The target is a peptidase S24/S26A/S26B/S26C domain-containing protein from Mucilaginibacter.

Target sequence, possibly a single domain of the protein: MVVKVYKRGELHPGRPLAGFWVHAAFESPGTDYEEDRISLDDYVGTHPNAIYYARVVGDCMEYSGIEDSDLLVVDKSLKPVNGDVIIGVLNDSHLLACYIEFEGKRYLMPDNPKYAPHLINEYDRFTIEGVVPHSVLNQRRQNNVRVNRLQQLLRIVRTSLSA

Starting nanobody (VHH), numbered sequentially along the chain: QVQLVESGGGLAQAGGSLRLSCAASGRTLSLYNIAWFRQPPGKEREFVAAGHKGLDSTYYADSVKGRFTISRDNAKNTVYLQMNSLKPEDTAVYYCAAIPPLRKYSVRNADYWGQGTQVTVSS

The two are predicted to dock like this:
Amino acid sequence: MVVKVYKRGELHPGRPLAGFWVHAAFESPGTDYEEDRISLDDYVGTHPNAIYYARVVGDCMEYSGIEDSDLLVVDKSLKPVNGDVIIGVLNDSHLLACYIEFEGKRYLMPDNPKYAPHLINEYDRFTIEGVVPHSVLNQRRQNNVRVNRLQQLLRIVRTSLSA
Amino acid sequence: QVQLVESGGGLAQAGGSLRLSCAASGRTLSLYNIAWFRQPPGKEREFVAAGHKGLDSTYYADSVKGRFTISRDNAKNTVYLQMNSLKPEDTAVYYCAAIPPLRKYSVRNADYWGQGTQVTVSS
């Protein structure tokens, strides 16, 4: 299980943040229009030298909602805690896994039950390169899967109404 | 190096039970997770069950979930597969396999295999 690592690029000005919530339109705050701006770089982290990006290869973190080709934000300034998704180096190899503390032991576990966990032992050379607090999923890449799932629901409803 | 030896196979009636054992040994055994696979007649080898090393959690193929239970005795380095409510389609040669950590439980990711034990379920 591997990732491709990218350095953070040049910082850019923010982009407009919509003044309403997703499924409830509401009026702008009550005076002269102010343009709120958000930079994705600022949203995901405030320390540019502590942030880098990685691209996911494979499905090892599927249950965490991280899919193949997703972009990970990796923050080297965060202290790892139980349950974090981390980028680590285990015996000179980079990995993507959950960091799990359980009954006094440390495990590296893909968040996918189809994968074998790893119990960290005293002979391992293991370092955590950073914690992954955010991931970016390209929603349009999921269109075919989403359409297939939702069309099956429509076929079930149609069949029930016809019976 | 890892050596795996299955036992406990045999003939059962539909609805019956069998318990398989996988005795594991070897100097690198501690690096591996042990999983059960099976090969039905005329079919390819397929995953059955895995117990996660050092954790109290398990993973089962959909076809056996609720009927089969994997367990282990760490003192004996033995992994068990309790098979209940057996069906004729459970007839297969059952194998245990050593899967490296962080790998998918699959035939191609197994580094070591046992010799297999035959399970036959009559209707």

All structures and binding outcomes described here come from computational predictions of the complex, not from measurement.

## Variant 1: Y105M

Compared with the starting design, Y105M is predicted to bind far more weakly. In CDR3 of the binder, Y105 lies against target K114, Y115 and A116 and forms a main-chain hydrogen bond with K114. The methionine variant yields no reliable pose, so its contacts cannot be read. Methionine could make the same backbone bond, which suggests that the broad, rigid ring is what this target loop needs. The tyrosine stays.

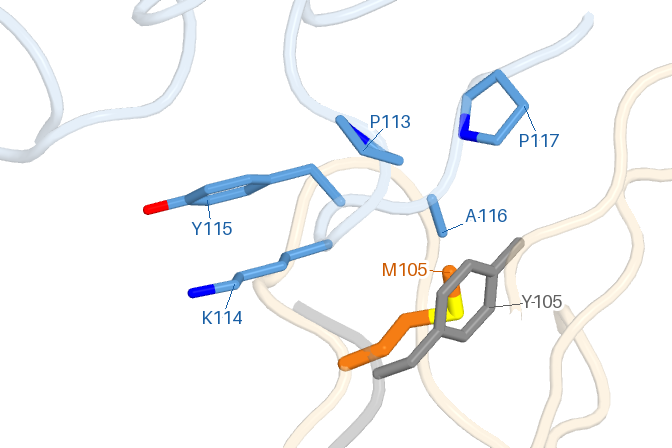
Y105M beside target P113, K114, Y115, A116 and P117, with the old side chain in gray, the new one in orange and target residues in blue. The close-ups each come from a single predicted structure, whose polar contacts are dashed; a bond that most other predictions lack is treated as absent in the text.

## Variant 2: L55Y and Y59G

The predicted affinity of the L55Y/Y59G variant falls far behind that of the starting design. Both positions lie in CDR2, where L55 meets target F102, Y107, M109 and P117, and Y59 rests on target P113 and K114. The variant cannot be placed with confidence. A tyrosine may crowd the site that leucine fills, while glycine leaves no side chain to cover the target's proline. Either could be responsible, and neither is kept.

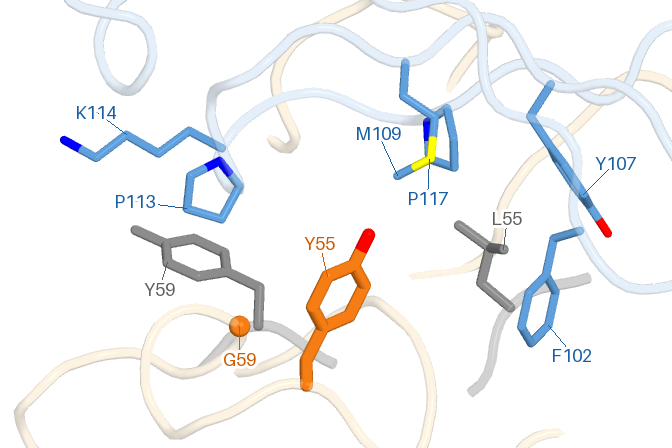
L55Y and Y59G laid onto the earlier design's pose, with target F102, Y107, M109, P113, K114 and P117.

## Variant 3: N33S and G54E

The effect of N33S with G54E is to raise the predicted affinity. In CDR1, N33 contacts target A116 and hydrogen-bonds to the backbone of P117, whereas the shorter serine only grazes these residues. In CDR2, G54 makes a backbone hydrogen bond to target Y107, and the glutamate instead lies against L119. Binder L55 also loses contact with target F102. The new side chain at 54 may add enough buried surface to outweigh these losses, although the two mutations are not tested separately. Both enter the best design so far.

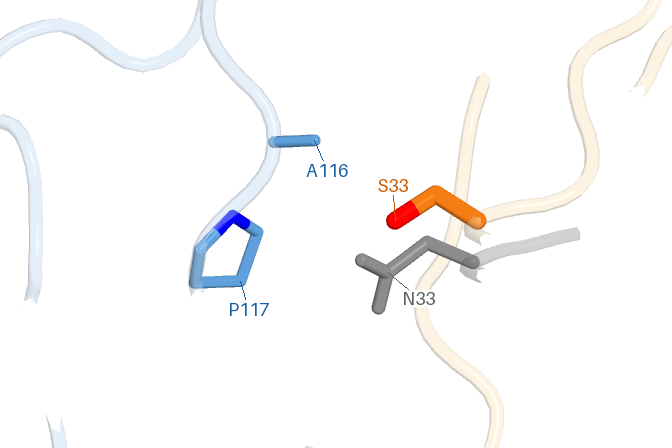
N33S with target A116 and P117.

## Variant 4: L55F and Y59K

Owing to L55F and Y59K, the modelled complex weakens greatly. In the best design so far, binder L55 contacts target Y107 and P117, and Y59 still covers P113 and K114. No dependable pose emerges for the variant. As in variant 2, a ring at 55 accompanies the loss of the ring at 59, and here the new lysine may also be repelled by target K114. The pair is discarded.

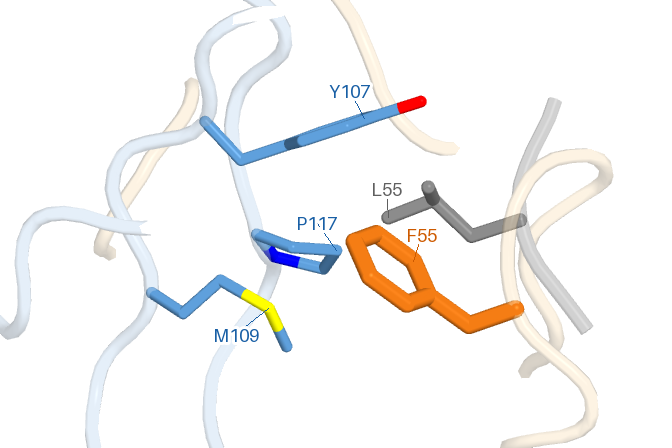
L55F with target Y107, M109 and P117.

## Variant 5: H52F and K53R

Against the best design so far, H52F with K53R gives stronger predicted binding. The histidine in CDR2 reaches only target P117, but phenylalanine spreads across Y107, P117, H118 and L119, while binder L55 gives up its contact with P117. A nonpolar ring is a natural partner for this cluster of rings and aliphatic carbon. Neither lysine nor arginine at 53 engages the target consistently, so F52 is the likelier source of the gain. Both mutations are carried forward.

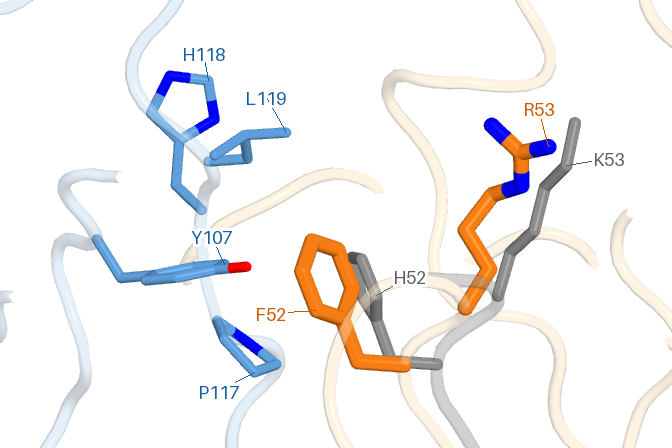
H52F and K53R with target Y107, P117, H118 and L119.

## Variant 6: F52Y and Y59K

With F52Y and Y59K, the expected affinity comes out far behind that of the best design so far. The mutations disturb both the contact of binder F52 with target Y107 and P117 to L119, and that of Y59 with P113 and K114. The resulting pose is too uncertain to interpret. Burying an added hydroxyl at 52 could be costly, but Y59K also occurs in variant 4 and may be enough to explain both results. Neither change is retained.

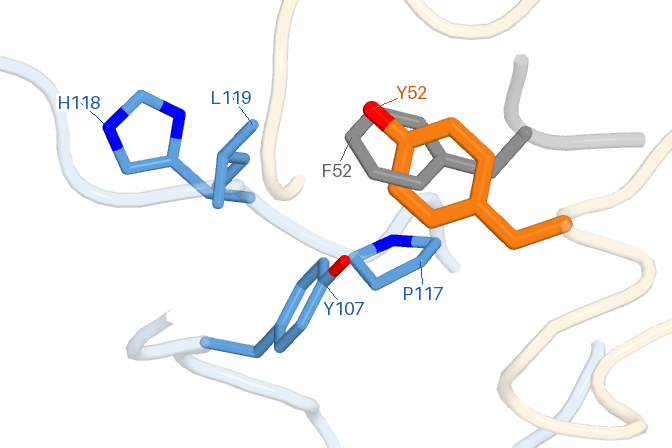
F52Y with target Y107, P117, H118 and L119.

## Variant 7: L102W and Y105L

Introducing L102W and Y105L sharply lowers the computed affinity. In CDR3, L102 sits among target L95, L108, P110 and H118, with its backbone hydrogen-bonded to that of A116, while Y105 covers K114 to A116. The prediction does not settle on a binding mode. Tryptophan may be too large for this mostly hydrophobic pocket, but removing the ring at 105 is already very damaging in variant 1, so L102W cannot be judged alone. The original residues remain.

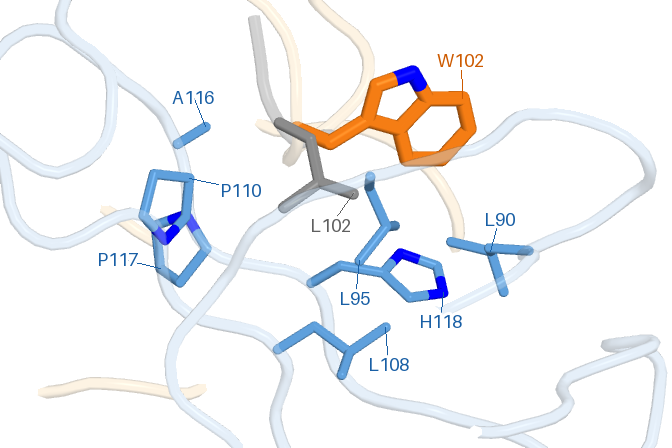
L102W with target L90, L95, L108, P110, A116, P117 and H118.

## Variant 8: L55A and Y59Q

As a result of L55A and Y59Q, the predicted complex weakens. Binder L55 contacts target F102, Y107 and M109 in the best design so far, whereas alanine holds none of them steadily. Glutamine at 59 merely brushes target P113 and K114. Both mutations withdraw nonpolar surface from the interface, which probably accounts for the decline, and both are set aside.

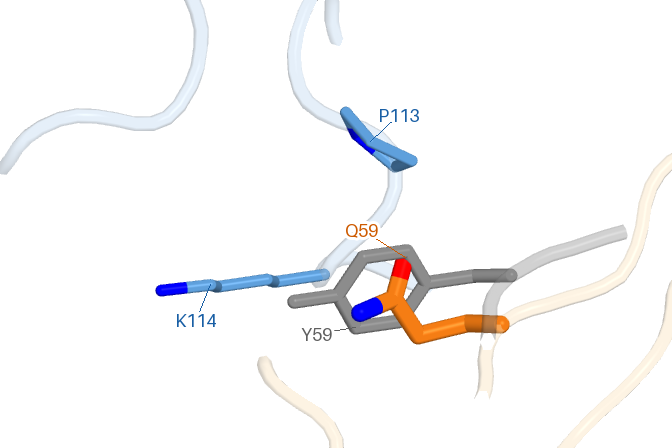
Y59Q with target P113 and K114.

## Variant 9: L55I and I99L

L55I with I99L is expected to bind more weakly than the best design so far. Isoleucine at 55 keeps target Y107 but loses F102 and M109. In CDR3, I99 only just reaches target A116, and leucine makes no lasting contact. Since each exchange preserves size and hydrophobicity, shape appears to matter: branching nearer the backbone may shorten the reach of residue 55, though I99L could contribute too. Neither is adopted.

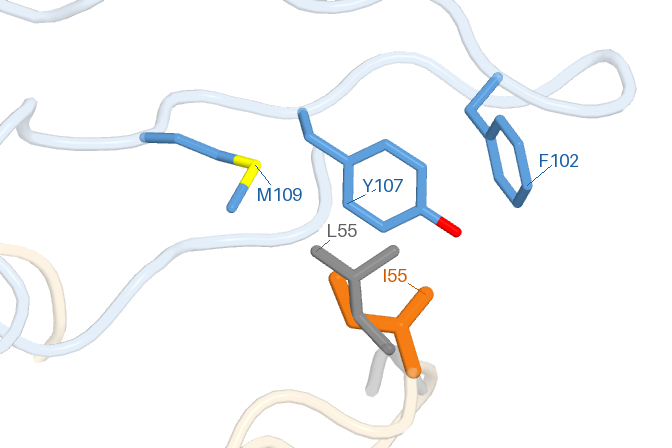
L55I with target F102, Y107 and M109.

## Variant 10: S57V

In predicted affinity, S57V comes out ahead of the best design so far. The CDR2 serine has no regular partner on the target, while valine lightly touches M109 and P117, and binder L55 releases M109. A small hydrophobic group plausibly suits this nonpolar edge better than a hydroxyl, although such light contacts explain the gain only in part. V57 is carried forward.

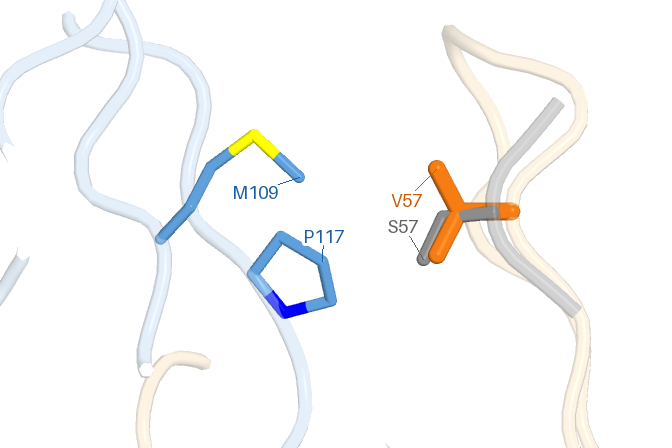
S57V with target M109 and P117.

## Variant 11: D56N and V57L

Together, D56N and V57L leave the modelled affinity essentially unchanged. Neither aspartate nor asparagine at 56 engages the target, and leucine at 57 skims target M109 and P117 just as valine does. Unless the two effects cancel, this part of CDR2 seems indifferent to the lost charge and the extra carbon. The design keeps D56 and V57.

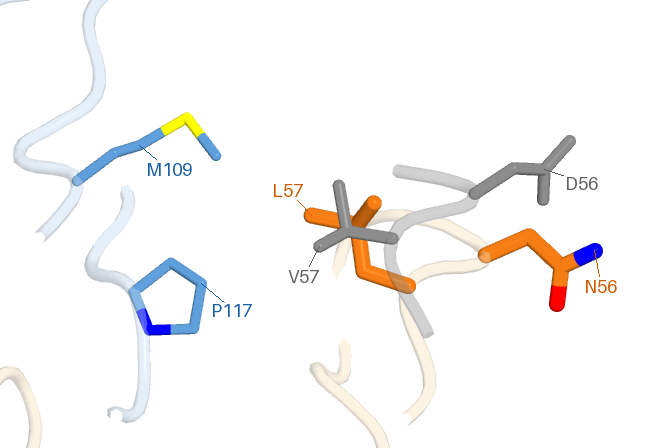
V57L and D56N with target M109 and P117.

## Variant 12: R103S

With R103S, the complex is predicted to hold about as well as before. This CDR3 residue hydrogen-bonds through its main chain to the main chain of target A116, and serine preserves the bond. The long, charged side chain therefore appears to add little. With no gain from the change, R103 stays.

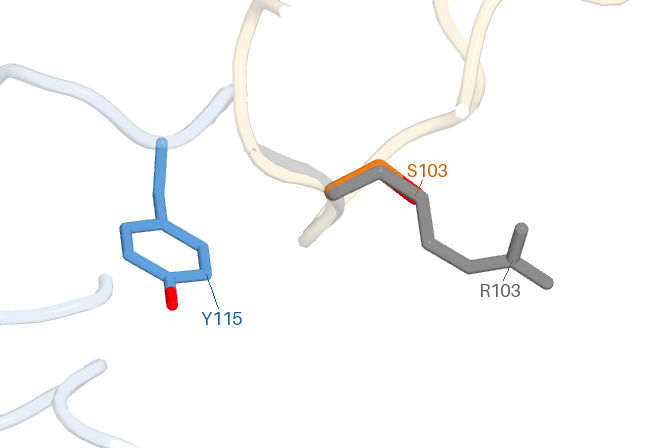
R103S with target Y115.

## Variant 13: F52H

Relative to the best design so far, F52H gives weaker computed binding. Phenylalanine here contacts target Y107, P117 and H118, whereas histidine keeps only P117. Binder L55 regains P117, apparently without making up the difference. Because R53 is still present, this reversion isolates position 52 and supports the inference that the larger, less polar ring drives the gain in variant 5. F52 is retained.

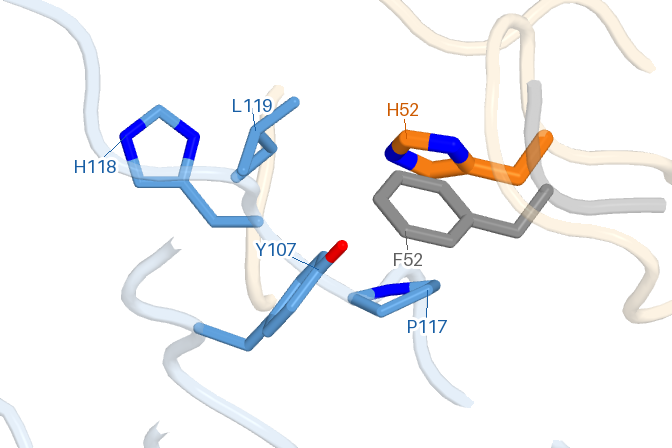
F52H with target Y107, P117, H118 and L119.

## Variant 14: L31I and I34M

The expected affinity of the L31I/I34M variant exceeds that of the best design so far. In CDR1, residue 31 only grazes target N121 before and after, and residue 34 has no steady contact in either form. Binder F52, however, recovers its contact with target L119. The mutated residues' own contacts do not explain the gain, which may arise from repacking within the nanobody that shifts CDR2. Both mutations are kept.

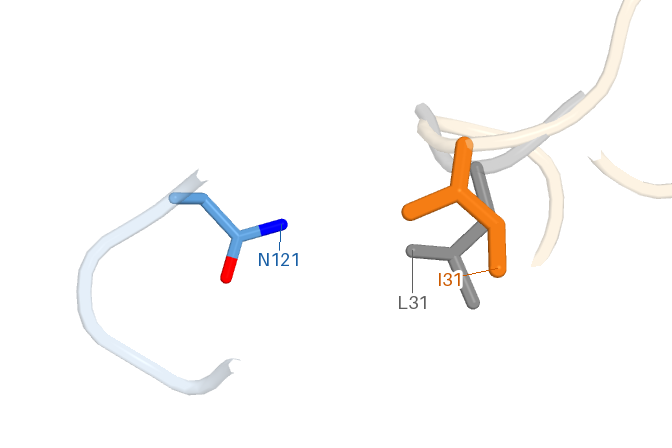
L31I with target N121.

## Variant 15: L29V and R103S

Combining L29V with R103S keeps the predicted affinity about the same. Position 29 in CDR1 forms no consistent contact as leucine or valine, and S103 again maintains the backbone bond to target A116. Binder L102 loses a contact with target M1 at no evident cost, suggesting that it is peripheral. Neither mutation is carried forward.

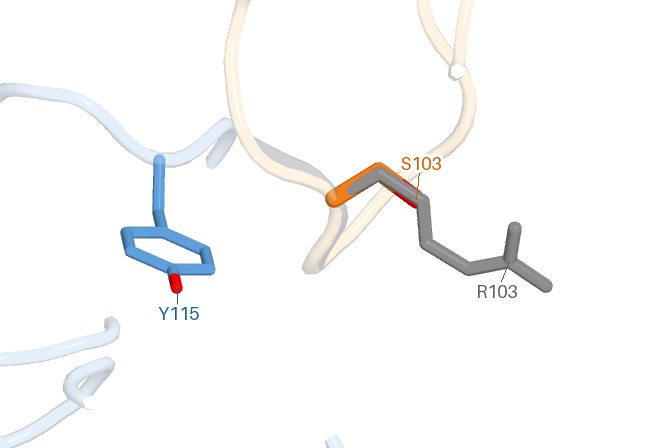
R103S with target Y115.

## The resulting design and the target's preferences

The best design overall is variant 14, which carries L31I, N33S, I34M, H52F, K53R, G54E and S57V. It has a confidently modelled interface and is predicted to bind far more strongly than the starting nanobody.

Final sequence: QVQLVESGGGLAQAGGSLRLSCAASGRTLSIYSMAWFRQPPGKEREFVAAGFRELDVTYYADSVKGRFTISRDNAKNTVYLQMNSLKPEDTAVYYCAAIPPLRKYSVRNADYWGQGTQVTVSS

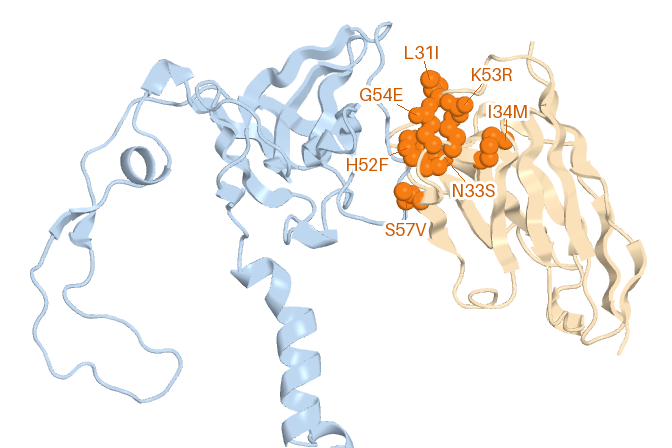
The final complex, with the target in pale blue, the binder in pale orange and side chains that differ from the start as orange spheres.

The predictions favor a binder that covers the target loop from P113 to L119 and the hydrophobic strand residues beside it. In CDR3, the backbones of L102, R103 and Y105 pair with target A116 and K114. The clearest side-chain preference there is for tyrosine at 105, whereas 103 tolerates serine. L102 fills the pocket around target L95, L108, P110 and H118, P101 rests on H118, and K104 forms a salt bridge with target D59, although none of these three is varied alone.

In CDR2, the predictions favor phenylalanine at 52, against target Y107 and P117 to L119, and a modest aliphatic residue at 57. Glutamate at 54, introduced with S33, contacts target L119 and in the final model forms a salt bridge with target K105. Paired mutations also favor keeping L55 against target F102 and Y107, and Y59 against P113 and K114.

The changes to avoid on this evidence are histidine at 52 and loss of the ring at 105. Replacing L55 or Y59, or enlarging F52 or L102, also accompanies weaker predicted binding, but always alongside a second mutation.